Q: The target is a putative Fis-like DNA-binding protein from Gammaproteobacteria. Its largely helical site mixes lysines and arginines with glutamates and nonpolar side chains. How does an antibody Fv complement all of these at once?

The target sequence: MSPTLNRSQQETQLEPLGHGTLRDHVDRALANYFAHLDGHPVDNVYELVLSEIEPPLLERVLKFTNRNQTKASAILGLNRGTLRKKLKMYGLLT

The starting Fv: VH: QVQLVQSGAEVKKPGASVKVSCKAFGYTFLRNLYHWVRQAPGQGLEWVGWIYPGYGKTNYAQKFQGRVTMTRDTSISTAYMELSRLRSDDTAVYYCARLKIDTEDDIIWGQGTMVTVSS VL: DIQMTQSPSSVSASVGDRVTIACRASESIDDELNWYQQRPGKAPQLLIYAASNLQSGVPSRFSGSGSGTDFTLTINSLQPEDFATYYCQQLDKSPYTFGGGTKLEIK

Folding the sequences together gives this model.
């Protein structure tokens, strides 16, 4: 299986759907990632996980607020400057 | 102690390229933005661009687009800025500065690298 | 590009004086403005982030205010180590432009 934590359309929901929680999906993805390293070096796993999770989080909150960044930052619990930095870094700022 | 250590001074001819390094010590390299800022002798500060080493994403000032390339080597916690087709008005001190991606405070600057472009 | 206009370009003052430096953005940058101090021959250092927040370790005689387009840095009771050049920088939109600087000199 793929060593990446890339999204599946059915793997990343907070809502319980009988398939487990977001926590369960992350745990399963990481278990699979570590099980299939095939001798590849392991580094930067913290960034790997965050770079998979943060973009869909930010996009969904932006969609919810009709792209109002001030409202989005309040919902996310981030300073507006911090939100904008992440959006720029992930290429999500329009 | 967290700090950024940059490579030494460079003297270049017009038309050459220069590659400046910025090595991070004492903290995690990956959750930081590395900005590059230059200062010509006796002049103010000019923003060149940034790199996010964890994702490899870059953003350049339009003035430098096509001449600047920012890269990194995560295994040695080092960010790089390369400027090509050098001109005499590229003579400046080049600084790297670390900004955390998750907060807005605690900006750390490298000591600067003098790049002199002369014929 | 967002132009950042600092004024004055230089100011002469005495130890103990109060100094105010202005920075104006050509369009709204909300509160995404930093202030830096640069001593001769040294790299810049952060003083104020997000318009008004004092960086850890910076003396409380420094303060920042403003939002939108008009910002000020105030230094109360100048000390000998405060004679330096001060820059504002907007972080709202790339390129993240600096003001032209304000040189603070001893009278």

A: We can compare variants, though every structure and binding effect here is a computed estimate that only experiments could confirm. HC and LC mark the binder's heavy and light chain residues, and unprefixed residues are the target's. Numbering is sequential along each chain.

Q: What happens with HC Arg31Lys, HC Tyr55Asn and HC Thr103Gly?

A: HC Arg31 forms salt bridges with Glu47 and Glu54 and touches Leu50, HC Tyr55 lies against Met89 and Tyr90, and HC Thr103 hydrogen-bonds to Lys85 through its backbone. The variant ranks lower than the start. It has no reliable placement on the target, so contacts cannot show which replacement is responsible.

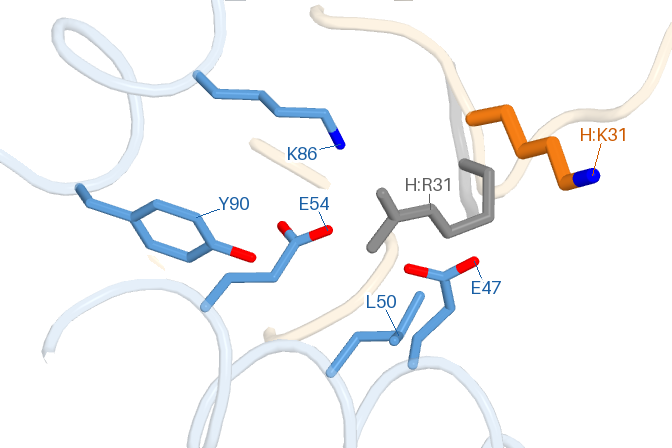
HC Arg31Lys near Glu47, Leu50 and Glu54, with the old side chain gray, the new one orange and target residues blue. The close-ups each come from a single predicted structure, whose polar contacts are dashed; some don't hold up in repeat predictions, and the text doesn't count them.

Q: And HC Ile101Phe alone?

A: HC Ile101, in CDR-H3, rests against Lys85, Lys86 and Met89. This ranks lower than the start. The modelled binding position is uncertain and offers no explanation.

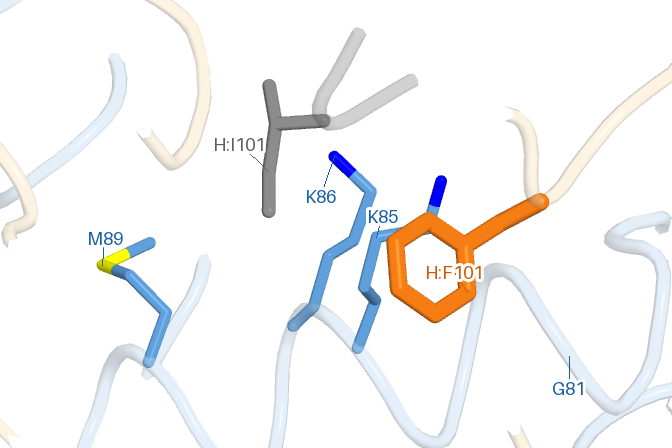
HC Ile101Phe, overlaid on the earlier design's pose, near Lys85, Lys86 and Met89.

Q: What about HC Tyr52Leu and HC Tyr55Gln in CDR-H2?

A: Both tyrosines touch Met89, while HC Tyr52 also hydrogen-bonds to Glu47 and HC Tyr55 meets Tyr90. The pair ranks lower, with no dependable pose. Losing the hydrogen bond or the rings' nonpolar surface may contribute.

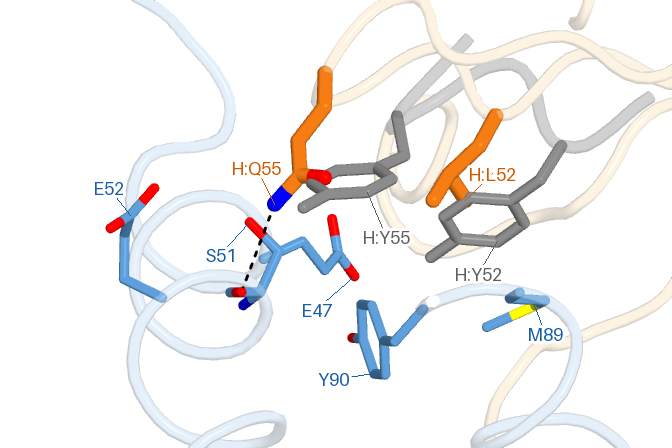
HC Tyr52Leu and HC Tyr55Gln near Glu47, Met89 and Tyr90.

Q: How do HC Leu99Asp and HC Glu104Asp fare in CDR-H3?

A: HC Leu99 has no steady partner, and HC Glu104 hydrogen-bonds to the backbones of Gly81 and Thr82. The variant ranks far higher and becomes the best design so far, so both replacements carry forward. Each aspartate forms a salt bridge with Lys85, and HC Asp104 hydrogen-bonds to the side chain and backbone of Thr82. Surrounding the lysine's positive charge with carboxylates probably explains the gain, though neither replacement can take sole credit.

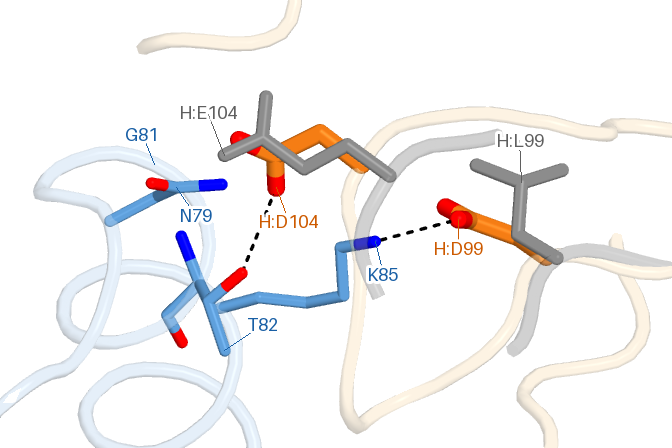
HC Leu99Asp and HC Glu104Asp near Gly81, Thr82 and Lys85.

Q: On that design, what do HC Arg31Asn and LC Asp31Tyr do?

A: HC Arg31 pairs with Glu47 and Glu54 and lies along Tyr46 and Leu50, while LC Asp31 pairs with Arg80. The result ranks far lower and cannot be placed with confidence. Both new side chains are neutral, so lost charge pairing is a plausible cause.

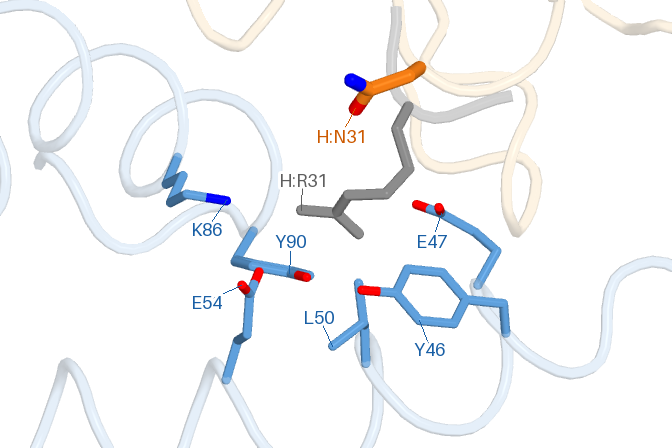
HC Arg31Asn near Tyr46, Glu47, Leu50 and Glu54.

Q: What about HC Lys100Arg with HC Asp104Glu?

A: The backbone of HC Lys100 hydrogen-bonds to Lys85, and HC Asp104 engages Gly81, Thr82 and Lys85. This ranks lower than the best design so far. HC Arg100 keeps the backbone bond, but HC Glu104 only touches Gly81, and HC Arg31 leaves Tyr46. Glutamate's extra methylene may carry its carboxylate past the spot where aspartate meets Thr82 and Lys85.

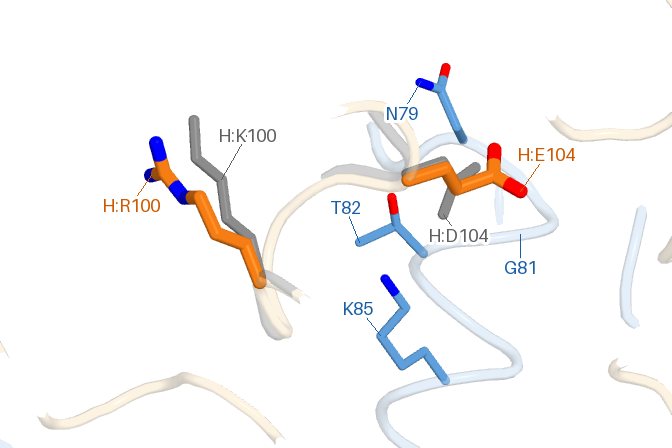
HC Lys100Arg and HC Asp104Glu near Gly81, Thr82 and Lys85.

Q: And HC Ile101Lys, HC Asp102Asn and LC Asp92Phe?

A: HC Ile101 touches Lys85, Lys86 and Met89. HC Asp102 pairs with Lys86 but sits near the like-charged Glu54, and LC Asp92 pairs with Arg84. Together the replacements rank far lower, leaving the pose unresolved. Removing acids and adding a lysine probably suits this basic stretch poorly.

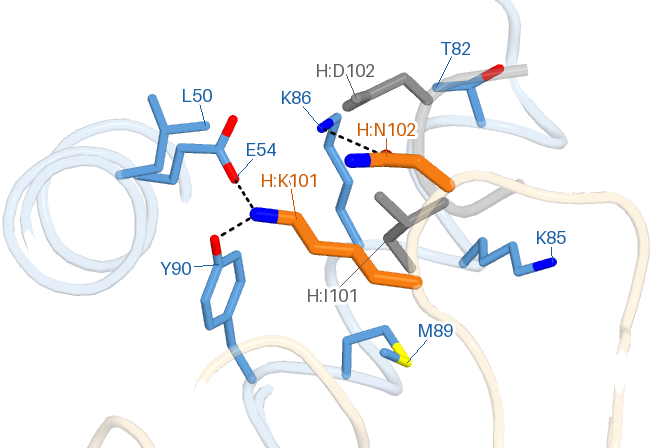
HC Ile101Lys and HC Asp102Asn near Glu54, Lys85, Lys86 and Met89.

Q: What does HC Ile101Phe do with HC Asp99 and HC Asp104 present?

A: The isoleucine still rests against Lys85, Lys86 and Met89. Here the variant ranks higher and is carried forward. The phenyl ring keeps those contacts and reaches Tyr90, likely burying more nonpolar surface. Since the same replacement ranks lower in the starting design, the aspartates may hold the loop where the ring can fit.

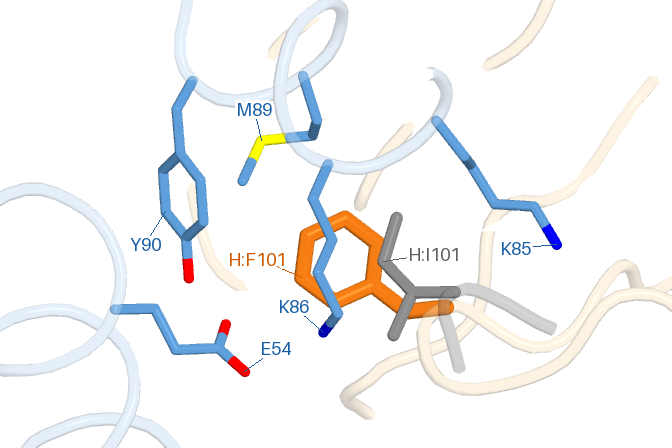
HC Ile101Phe near Lys85, Lys86, Met89 and Tyr90.

Q: How about HC Arg31Lys by itself?

A: This CDR-H1 arginine spans Glu47 and Glu54 and touches Tyr46 and Leu50, with the positive Lys86 nearby. With lysine, the design ranks far lower and has no trustworthy pose. Positive charge alone is evidently insufficient. Arginine's broad, flat guanidinium group can probably link the glutamates in a way that lysine's compact amine cannot.

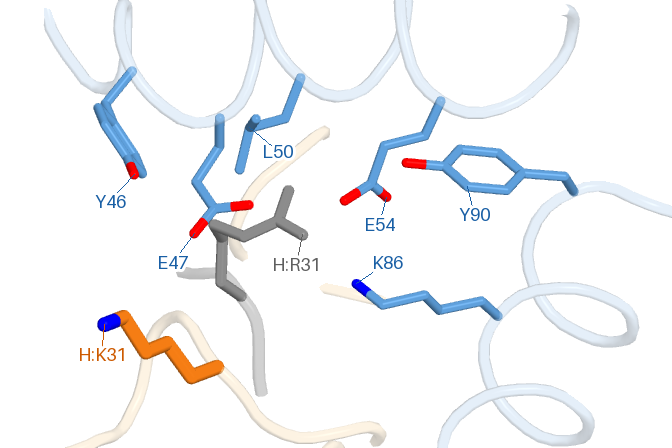
HC Arg31Lys near Tyr46, Glu47, Glu54 and Lys86.

Q: What comes of HC Tyr52Leu, HC Lys57Tyr and LC Leu91Tyr?

A: HC Tyr52 contacts Glu47 and Met89, HC Lys57 hydrogen-bonds to the Met89 backbone, and the LC Leu91 backbone bonds to Lys88. This combination ranks far lower. HC Leu52 has no steady contact, HC Tyr57 only grazes Met89 and Tyr90, and LC Tyr91 keeps the backbone bond. Elsewhere, HC Tyr55 loses Met89 and LC Glu32 loses its salt bridge to Arg80. A loosened CDR-H2 is a likely contributor.

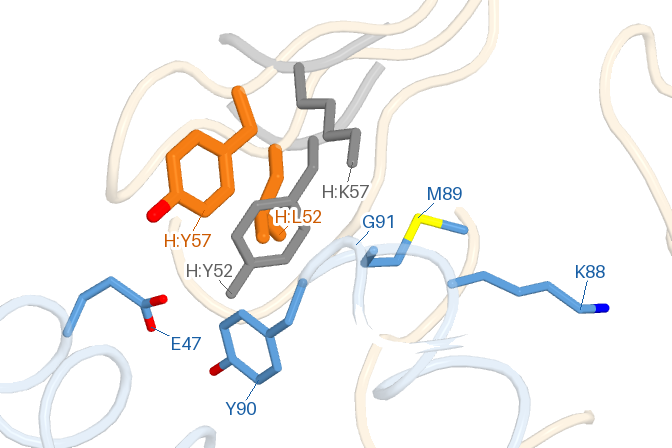
HC Tyr52Leu and HC Lys57Tyr near Glu47, Met89 and Tyr90.

Q: And HC Arg31Tyr, HC Lys57Asp and LC Glu32Trp?

A: HC Arg31 bridges Glu47 and Glu54, HC Lys57 bonds to the Met89 backbone, and LC Glu32 bridges Arg80 and Arg84. The variant ranks far lower. The new side chains still touch the target, but those polar links vanish, as does the salt bridge from HC Asp102 to Lys86. Aromatic contact seems a poor substitute for charge pairing here.

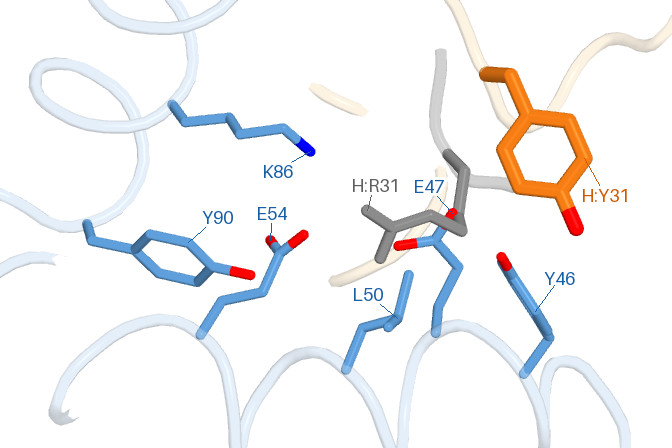
HC Arg31Tyr near Tyr46, Glu47 and Glu54.

Q: What about HC Tyr52Asn, HC Asp99Leu and LC Asp92Glu?

A: HC Tyr52 meets Glu47 and Met89, HC Asp99 pairs with Lys85, and LC Asp92 pairs with Arg84 while its backbone bonds to Arg84 and Lys88. These replacements rank far lower, without a clear binding position. Leucine cannot form the Lys85 salt bridge, but the other changes may matter as much.

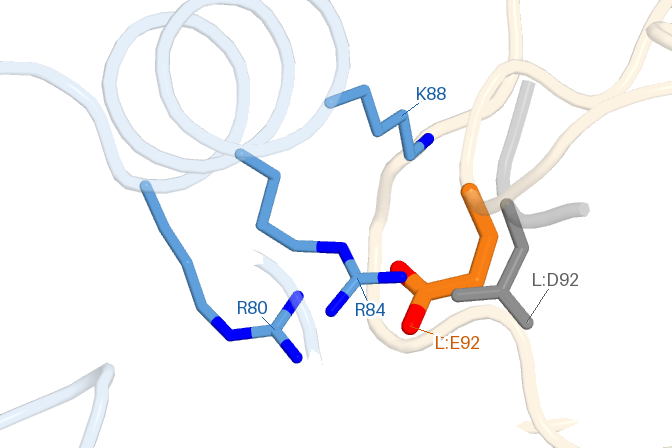
LC Asp92Glu, overlaid on the earlier design's pose, near Arg80, Arg84 and Lys88.

Q: How do HC Leu33Tyr, HC Asp102Leu and LC Tyr96Asp fare?

A: HC Leu33 touches Lys85, HC Asp102 pairs with Lys86 near Glu54, and LC Tyr96 just brushes Lys88. The design ranks far lower, and its pose is too uncertain to read. Losing the Lys86 salt bridge may outweigh any relief from Glu54 repulsion, or the bulkier HC Tyr33 may crowd the interface.

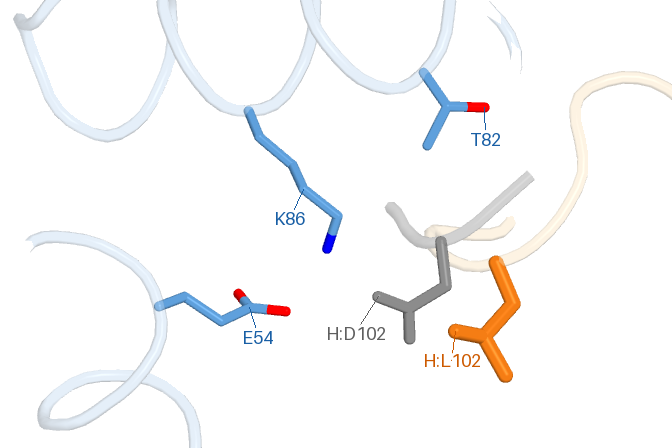
HC Asp102Leu, overlaid on the earlier design's pose, near Glu54, Thr82 and Lys86.

Q: What does LC Ser52Thr do?

A: This CDR-L2 serine makes no lasting contact with the target. The variant ranks about the same and is not kept. Threonine finds no partner either, which probably explains why its added methyl group matters so little.

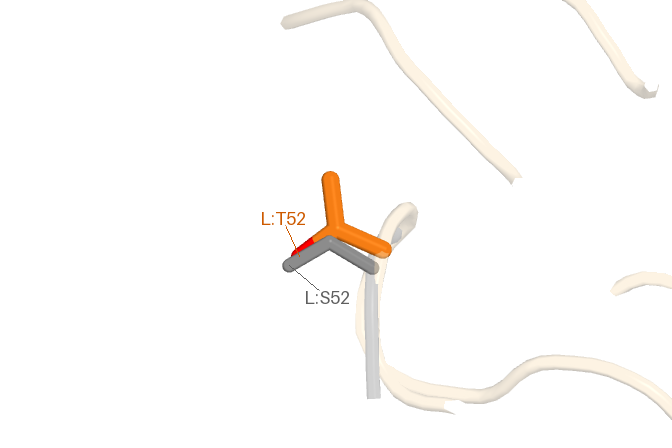
LC Ser52Thr, with no target residue close enough to be drawn.

Q: And HC Phe101Trp with HC Asp104Val?

A: HC Phe101 lies against Lys85, Lys86, Met89 and Tyr90, while HC Asp104 bonds to Thr82 and Lys85. The pair ranks far lower. HC Trp101 retains only Lys86 and Met89, HC Val104 merely touches Gly81, and HC Arg31 loses Leu50 and Glu54. Valine cannot supply the carboxylate's bonds, and the larger indole may shift the fit.

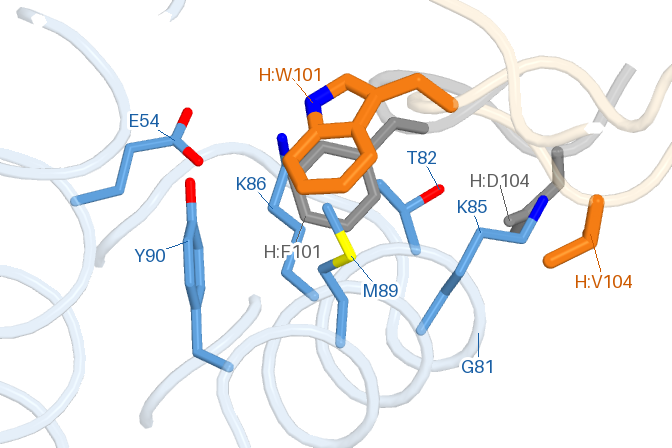
HC Phe101Trp and HC Asp104Val near Thr82, Lys85, Lys86, Met89 and Tyr90.

Q: What about HC Tyr55Met, HC Lys100Pro and LC Asp30Asn?

A: HC Tyr55 touches Ser51, Met89 and Tyr90, the HC Lys100 backbone bonds to Lys85, and LC Asp30 pairs with Arg80. This variant ranks higher, and all its replacements are kept. HC Met55 and HC Pro100 preserve the earlier contacts, while LC Asn30 lets go of Arg80. HC Asp104 gains a hydrogen bond to Asn79 and leaves Gly81, and LC Asp92 loses its backbone bonds. These contacts do not clearly explain the gain. Proline might stiffen CDR-H3 while removing a positive charge near a basic surface, but its effect is not isolated.

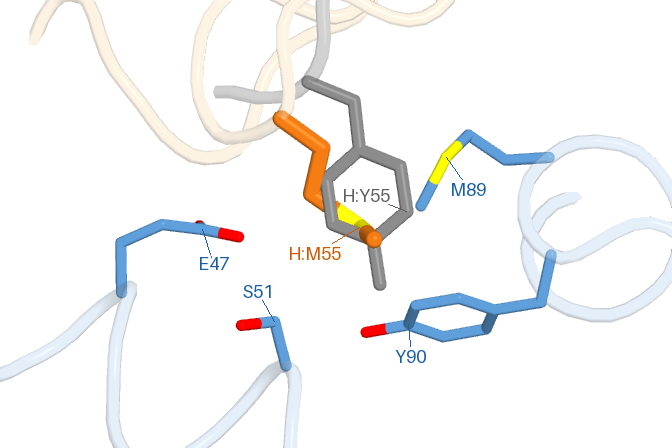
HC Tyr55Met near Ser51, Met89 and Tyr90.

Q: Which design is best overall?

A: The one carrying HC Tyr55Met, HC Leu99Asp, HC Lys100Pro, HC Ile101Phe, HC Glu104Asp and LC Asp30Asn. It ranks far higher than the start and has a confidently predicted interface.

Its sequence: VH: QVQLVQSGAEVKKPGASVKVSCKAFGYTFLRNLYHWVRQAPGQGLEWVGWIYPGMGKTNYAQKFQGRVTMTRDTSISTAYMELSRLRSDDTAVYYCARDPFDTDDDIIWGQGTMVTVSS VL: DIQMTQSPSSVSASVGDRVTIACRASESINDELNWYQQRPGKAPQLLIYAASNLQSGVPSRFSGSGSGTDFTLTINSLQPEDFATYYCQQLDKSPYTFGGGTKLEIK

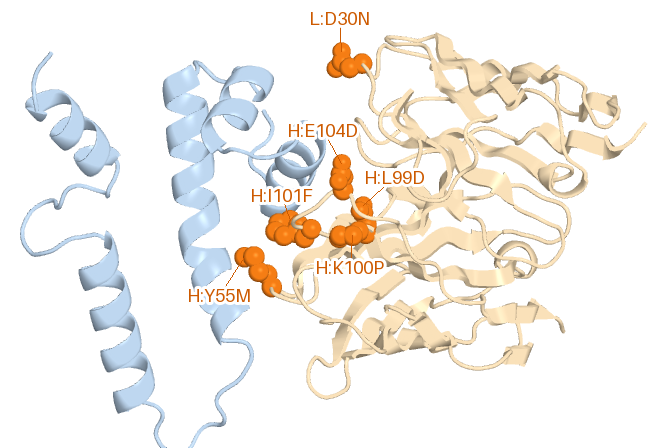
The whole final complex, with the target pale blue, the binder pale orange and side chains that differ from the start as orange spheres.

Q: So what does this target want from a binder?

A: The predictions favor acids facing its basic helix: HC Asp99 at Lys85, HC Asp102 at Lys86, LC Asp31 at Arg80, LC Glu32 at Arg84 and Lys88, and LC Asp92 at Arg84. The short HC Asp104 also appears favored, although its partner in the final model is Asn79. Opposite Glu47 and Glu54, they favor arginine specifically, at HC position 31.

Around Met89 and Tyr90, they favor nonpolar cover from HC Phe101, given the nearby aspartates, and from methionine or tyrosine at HC position 55. HC Tyr52 and HC Lys57 edge that patch with hydrogen bonds. HC position 100 contacts the target through its backbone and accepts proline.

They argue against replacing HC Arg31, even with lysine. On the less direct evidence of combined replacements, they also argue against shrinking HC Tyr52, putting lysine or tryptophan at HC position 101, and removing the CDR-H3 acids.